Antibody mutations at the surface of an archaeal MoaD/ThiS protein

The target was a MoaD/ThiS family protein from a Thermoprotei archaeon, one of a group of small, ubiquitin-like sulfur carriers. Its site combined loops, strands, a short helix and the C-terminal tail, mixing charged and hydrophobic side chains.

Target sequence: MKVNVYFYGVLKKFAGYSHIEVEVEENTSIKKLVRAVIKKINKADFAERFYDRNRDFVKPDIVVLINDKDINLLEGEKTIIKEGNKIVFIPSIHGG

Starting antibody Fv: VH: QVQLQQSGPGLVKPSGTLSLTCAVSGASSDVYYIISWVRQSPGRGLEWIGGIDQKGQTGYSPSLKSRVTMSVDQPKNQFSLHLTSVTAADTAVYYCAREDGLLEYWGQGTLVTVSS VL: DIQLTQSPSSLSVSVGDRVTITCRASQAISRNLAWYQQKPGKAPKLLLYAADKLQSGVPSRFSGSGSGTDFTLTISSLQPEDFATYYCQHTDGRKFFGGGTKVEIK

Structure prediction before any mutation:
């Protein structure tokens, strides 16, 4: 199945794209999609900014949306994605 | 600094609706965050009720989903919790907490007693 | 759903003691675990996140370890202000809390 992945802020710069299409197996979790994104971008500086080895997931300051809904309002990193889902990665904006 | 100020009645009749408000101040209006509601009672410890973001997107605990709703008044940064059909088992201290990946900022807590 | 089992449920300890609290998850949660301190009449306070990362302003006598299912909070030398109840929490998606560990004066 194919899903649309969007990068915001500094992640656009490191990825070299604002948007990519990623092909994954059906019933793939957002956690597995993160690994597939790292492989598809295939840039060490992107992976260093994007991925946290200790969590085996995105850096803590990165918000993850599936169809505009934060995964923390869903099943977290275990949330199952579906064909045509819009996946968004946003570095956290620091407020006052 | 970020502050969460809770308000709402501390006494609710059985079968009634518990209604609480959490006002968020001291944060930029363009910062994304989730307000989570958590309650604490002697028999249950800390229990997550659900969360809501500034856009009104919600996620609820499965055990409470049929009785809980949350809403946001975006201009005021005010977040509301409603729990319907309450019983004595819903007597607890209710907290709102700001989630930015973690529950860092907590309101002062509101004791809500369900009693006739 | 994920269940978190803390042990022990309470400890009687003295100032200066090394305190160890454990939290066991019913299934693997990677490092998606936080620790909170709560004093009577107060809201919980975040101590650690991602299993072993100290929250800003938390003294270095607090440390965490673990990954997967077994996690530990350690206080290397207990101070008078550390008498409190400690909770672990699964931080990914729905928020599940452990039952708490009360650390009290011996």

All structures and outcomes here were computed, and no affinity was measured. H: and L: mark the antibody's heavy and light chains, unprefixed residues belong to the target, and numbering runs sequentially along each chain. Each trial was made on, and compared with, the template, meaning the best design up to that point.

1. With L:S30K in the binder, the complex was predicted to be less stable. This CDR-L1 serine had hydrogen-bonded to the R55 backbone. Lysine formed a salt bridge with E77 instead, but also lay against K31, where repulsion may have offset the gain. The starting design remained the template.

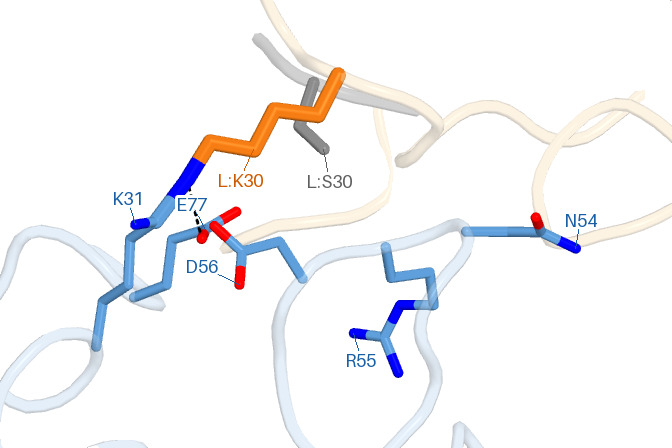
L:S30K near K31, R55 and E77, with the old side chain gray, the new one orange and target residues blue. These views use one predicted model apiece and draw its polar contacts as dashes; only those that persist from model to model count as bonds in the text.

2. When H:I52T/H:Q57F/H:E99D was applied, predicted binding went down. H:Q57 in CDR-H2 had rested against K69, while H:I52 and H:E99 only grazed L73 and N72. The variant could not be placed reliably, leaving the cause open.

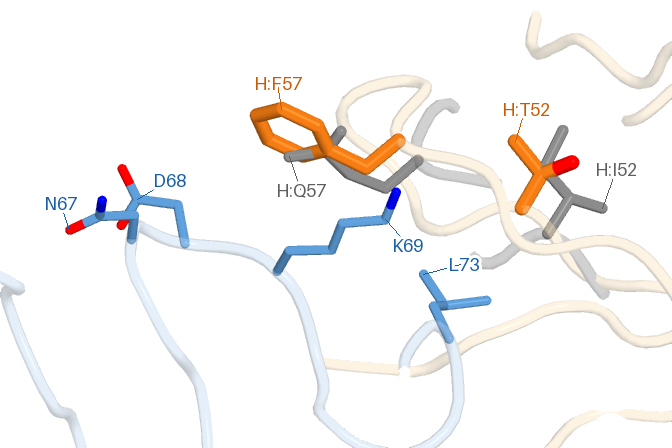
H:Q57F and H:I52T near D68, K69 and L73.

3. H:V31T/L:K95S was expected to weaken binding greatly. The CDR-H1 valine had touched G95, and the CDR-L3 lysine had hydrogen-bonded to N72. Serine might be too short for that bond, but no dependable pose emerged to check this.

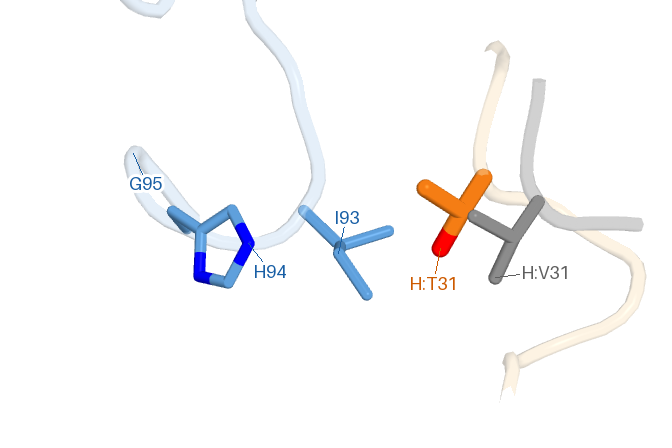
H:V31T beside I93, H94 and G95.

4. H:T58Q/L:S30V/L:D92E was a large predicted loss for binding. The original residues had hydrogen-bonded to K69, R55 and E77, respectively. Valine lacks serine's hydroxyl, and glutamate keeps a negative charge at a position near E77, but the uncertain pose prevented assigning blame.

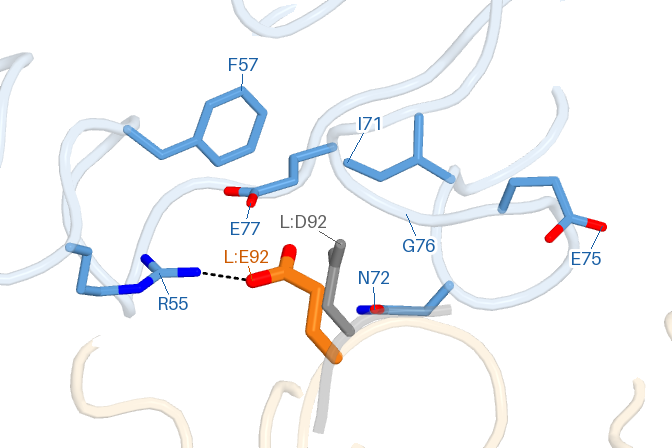
L:D92E near E75, G76 and E77.

5. Once the binder carried H:D100L, its predicted affinity rose. The CDR-H3 aspartate had only brushed S92, whereas leucine packed against it. H:Y32 lost its hydrogen bond to D70 but gained contact with L65, while H:E99 bonded to N72 and L:N32 to R55. Removing a charge that lacked a partner may have helped the loops settle. This became the template.

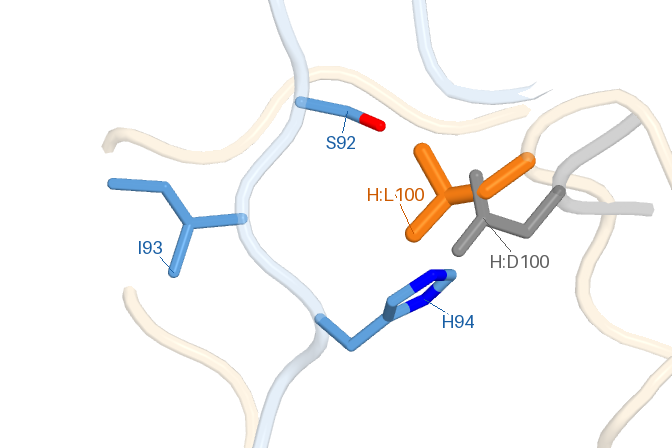
H:D100L beside S92, I93 and H94.

6. With H:G51D, the modelled complex was far less stable. This CDR-H2 glycine had sat at the edge of L73. No trustworthy pose was found, though a charged side chain plausibly fitted badly near that leucine or within the antibody itself.

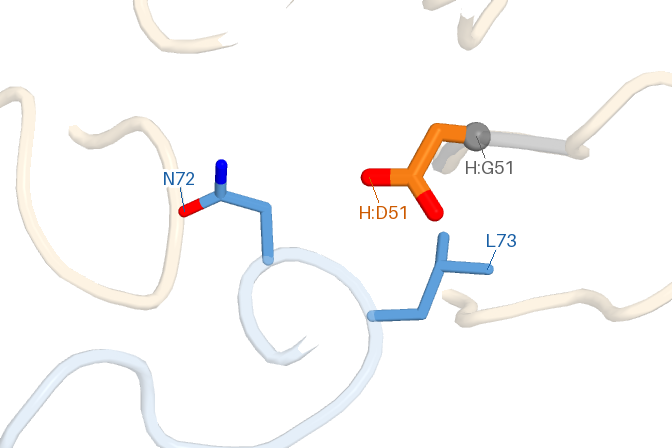
H:G51D near N72 and L73, with the variant laid onto the template's pose.

7. When H:D53S/H:E99T was applied, predicted binding stayed about flat. Serine loosened the CDR-H2 contact with L73, and threonine dropped the CDR-H3 bond to N72. H:Y32 gained a bond to the D70 backbone, while L:Q27 lost one to K78. The lost contacts seemed dispensable or compensated, and the template was kept.

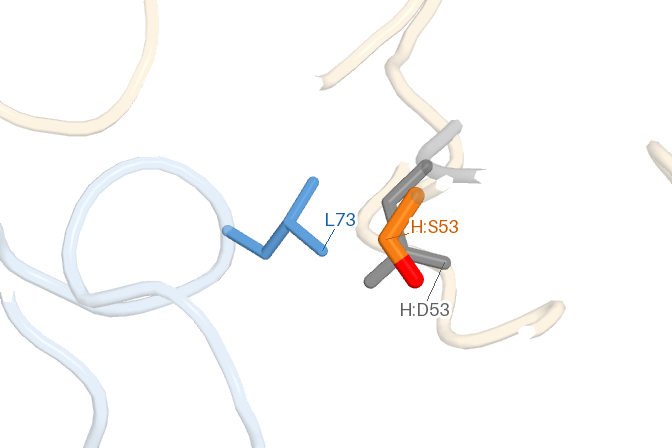
H:D53S beside L73.

8. H:I52T/H:G59W/H:G101F was expected to weaken binding sharply. H:I52 and H:G59 had lightly touched L73, and H:G101 had skimmed P60. Replacing glycines with aromatic rings could crowd the interface or strain the loops, but the pose was too uncertain to tell.

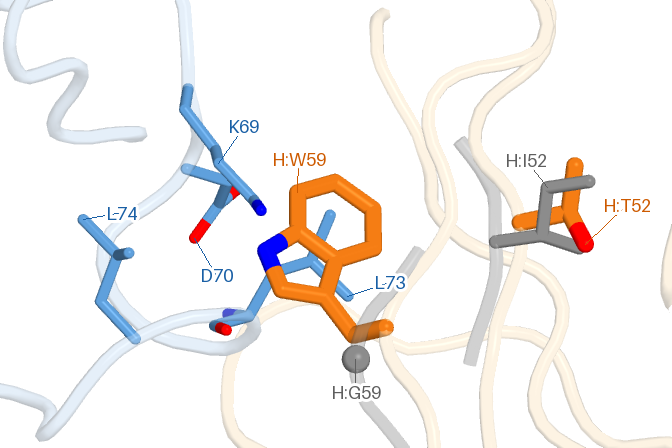
H:G59W and H:I52T near K69, D70 and L73, with the variant laid onto the template's pose.

9. H:T58L was roughly binding-neutral in the prediction. The hydrogen bond to K69 survived, as it came from this CDR-H2 residue's backbone rather than its side chain. L:Q27 again let go of K78 at little apparent cost. The mutation was not carried forward.

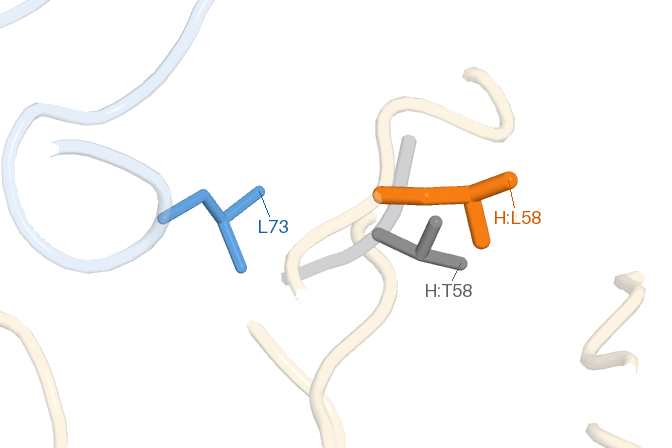
H:T58L near L73.

10. Once the binder carried H:G101R/H:L103G, its computed affinity rose. Where glycine had scarcely reached P60, arginine packed against it and formed a salt bridge with D70. Its long, positively tipped side chain suited a proline next to acidic residues. H:103, also in CDR-H3, made no lasting target contact either way, so arginine was the likelier contributor, although it was not tested alone. Both entered the template.

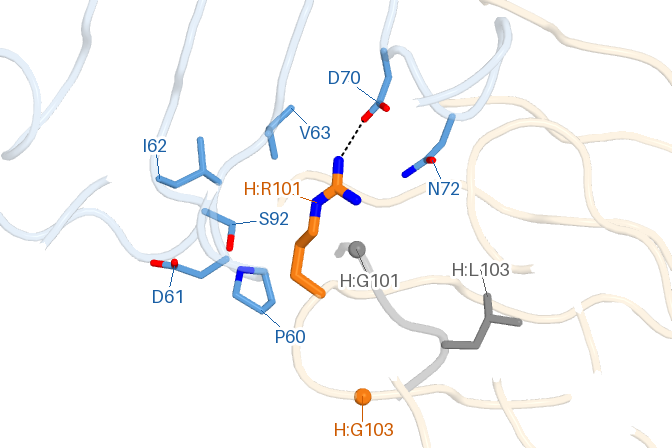
H:G101R and H:L103G near P60, D61 and D70.

11. With H:V31R/L:R31K/L:T91S, the complex was predicted to be more stable. H:31 had no persistent contact before or after, L:31 stayed against N54, and L:91 lost a faint touch on N72. Elsewhere, H:I34 gained packing on N72 and H:L102 on D61, while H:Y32 left D70 and L:G93 lost its backbone bond to N72. The benefit may have been indirect, since the mutated residues added no contacts. All three were carried forward.

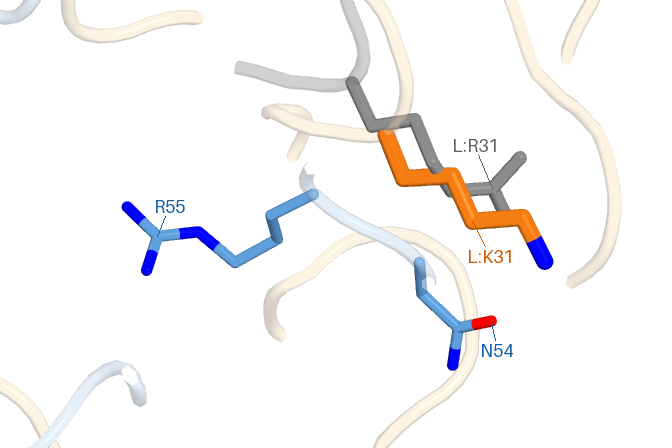
L:R31K beside N54 and R55.

12. When H:G59V/L:Q27D/L:G93I was applied, predicted binding went down steeply. Valine packed on L73 and isoleucine on N72, where the glycines had made only light contact, and L:27 stayed off the target. However, the H:T58 bond to K69, the L:D92 bond to E77 and the H:L102 contact with D61 disappeared. The added bulk may have shifted the fit.

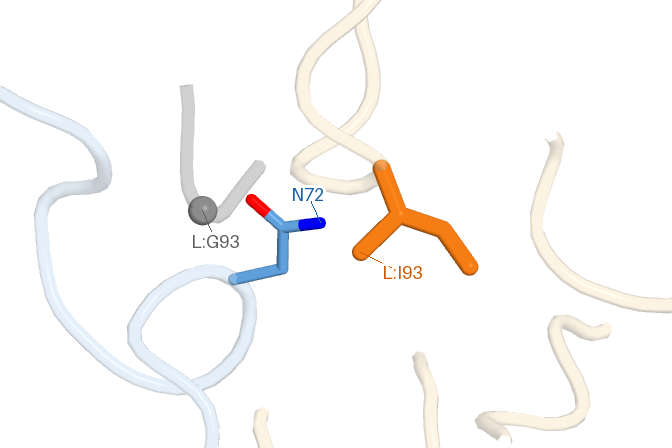
L:G93I beside N72, with the template laid onto the new pose.

13. L:S30E/L:D92H was expected to weaken binding substantially. L:S30, by then bonded to the N54 backbone, became a glutamate that paired with K31 but sat near the acidic D56 and E77. Histidine still bonded to E77 but replaced aspartate's salt bridge to K78 with simple packing. H:K55 also lost its bond to D68. As in trial 1, a charge at L:30 met both a partner and repulsion, suggesting this mixed patch favored a neutral residue.

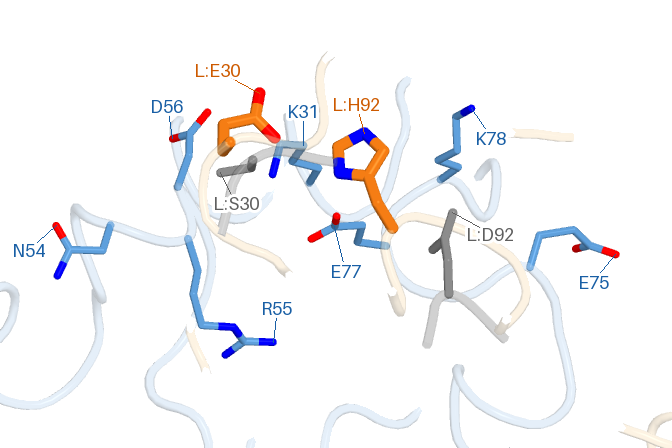
L:D92H and L:S30E among K31, D56, E77 and K78.

14. H:S29R came out about binding-neutral in the model. The CDR-H1 serine had hydrogen-bonded to the H94 backbone, whereas arginine merely grazed I93. That bond to the target's tail apparently mattered little, and the template stood.

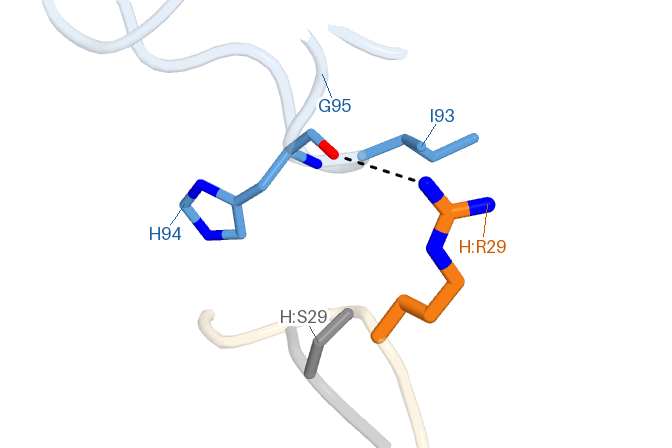
H:S29R near I93, H94 and G95.

15. Once the binder carried H:K55G/L:D92Y, its predicted affinity fell a long way. Glycine gave up the CDR-H2 lysine's bond to the D68 backbone. Tyrosine packed on K31, E77 and K78 and made backbone bonds to the latter two, but could not keep the K78 salt bridge. H:I34 also left N72 as H:Y32 returned to D70. Trial 13 had lost the same D68 and K78 interactions, so either or both may have mattered.

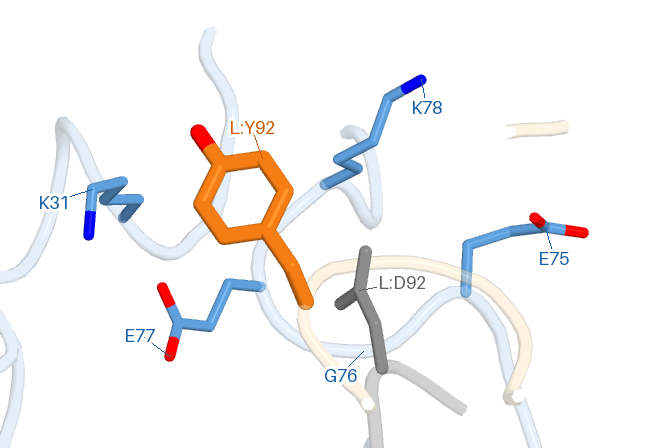
L:D92Y against K31, E77 and K78.

16. With H:S29Q, the modelled complex was about as stable as before. Like arginine, glutamine traded the H94 backbone bond for a glancing contact with I93, and L:N32 also lost its bond to R55. The position again looked tolerant, and serine was retained.

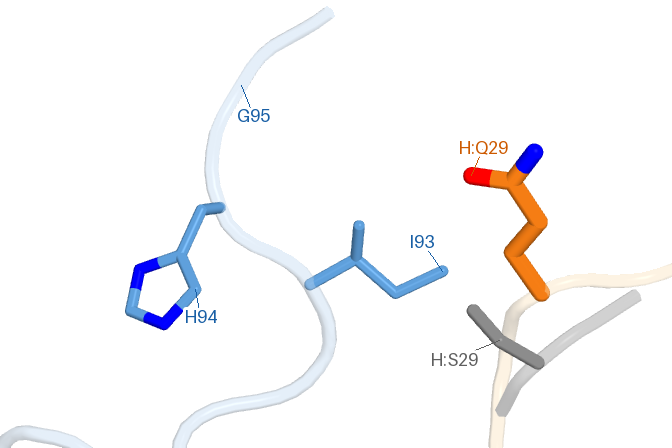
H:S29Q near I93, H94 and G95.

17. When H:Q57S/H:R101G was applied, predicted binding went down heavily. Serine still touched K69 but lacked glutamine's bond to the D68 backbone. Glycine gave up arginine's salt bridge with D70 and its packing on P60 and D61. H:L102 and H:I34 also lost contact with D61 and N72, respectively. This fitted an anchoring role for arginine, though the other mutation may have contributed.

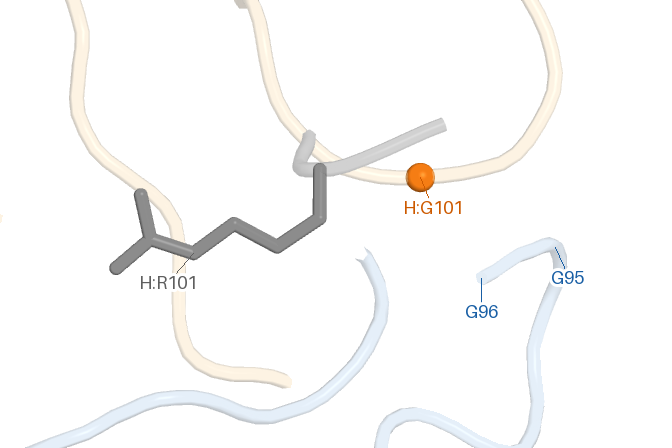
H:R101G with G95 and G96, the template laid onto the new pose.

18. H:L100D/H:R101G/L:K31R, all reversions to starting residues, was expected to weaken binding greatly. H:100 had no stable contact in either form, and L:31 remained against N54. The clearest change was again the loss of arginine's hold on P60, D61 and D70, which renewed bonding between H:Y32 and D70 apparently could not replace.

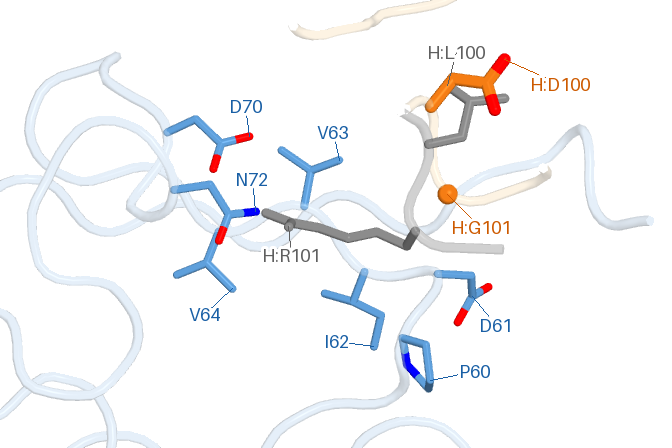
H:R101G and H:L100D near P60, D61 and D70.

The best design overall came from trial 11 and carried H:V31R/H:D100L/H:G101R/H:L103G/L:R31K/L:T91S. Its predicted binding was far better than that of the start, and its interface was modelled with confidence.

Final sequence: VH: QVQLQQSGPGLVKPSGTLSLTCAVSGASSDRYYIISWVRQSPGRGLEWIGGIDQKGQTGYSPSLKSRVTMSVDQPKNQFSLHLTSVTAADTAVYYCARELRLGEYWGQGTLVTVSS VL: DIQLTQSPSSLSVSVGDRVTITCRASQAISKNLAWYQQKPGKAPKLLLYAADKLQSGVPSRFSGSGSGTDFTLTISSLQPEDFATYYCQHSDGRKFFGGGTKVEIK

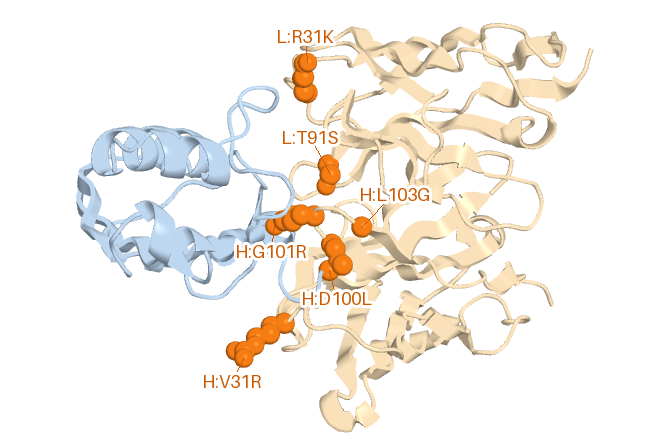
The final complex, with the target pale blue, the binder pale orange and side chains that differ from the start as orange spheres.

For this target, the predictions favored arginine at H:101, reaching D70 while lying across P60 and D61, and leucine over aspartate at H:100. Hydrophobic packing came from H:Y32 on V63, L65 and I90, H:I34 on L73, and H:L102 and L:Y49 on P60, though these residues were never varied.

Around that core, the favored designs kept an aspartate at L:92 for K78, a small neutral serine at L:30, and long polar side chains at H:55 and H:57 for the D68 backbone. The evidence for L:92, H:55 and H:57 came only from combined mutations. H:29 and H:58 tolerated substitution alone, without predicted gain.

The predictions argued against either charge at L:30, aspartate at H:51 and removal of the H:101 arginine. Less directly, they disfavored bulk at H:59 and L:93. Extra packing did not ensure better predicted binding when established polar contacts were lost with it.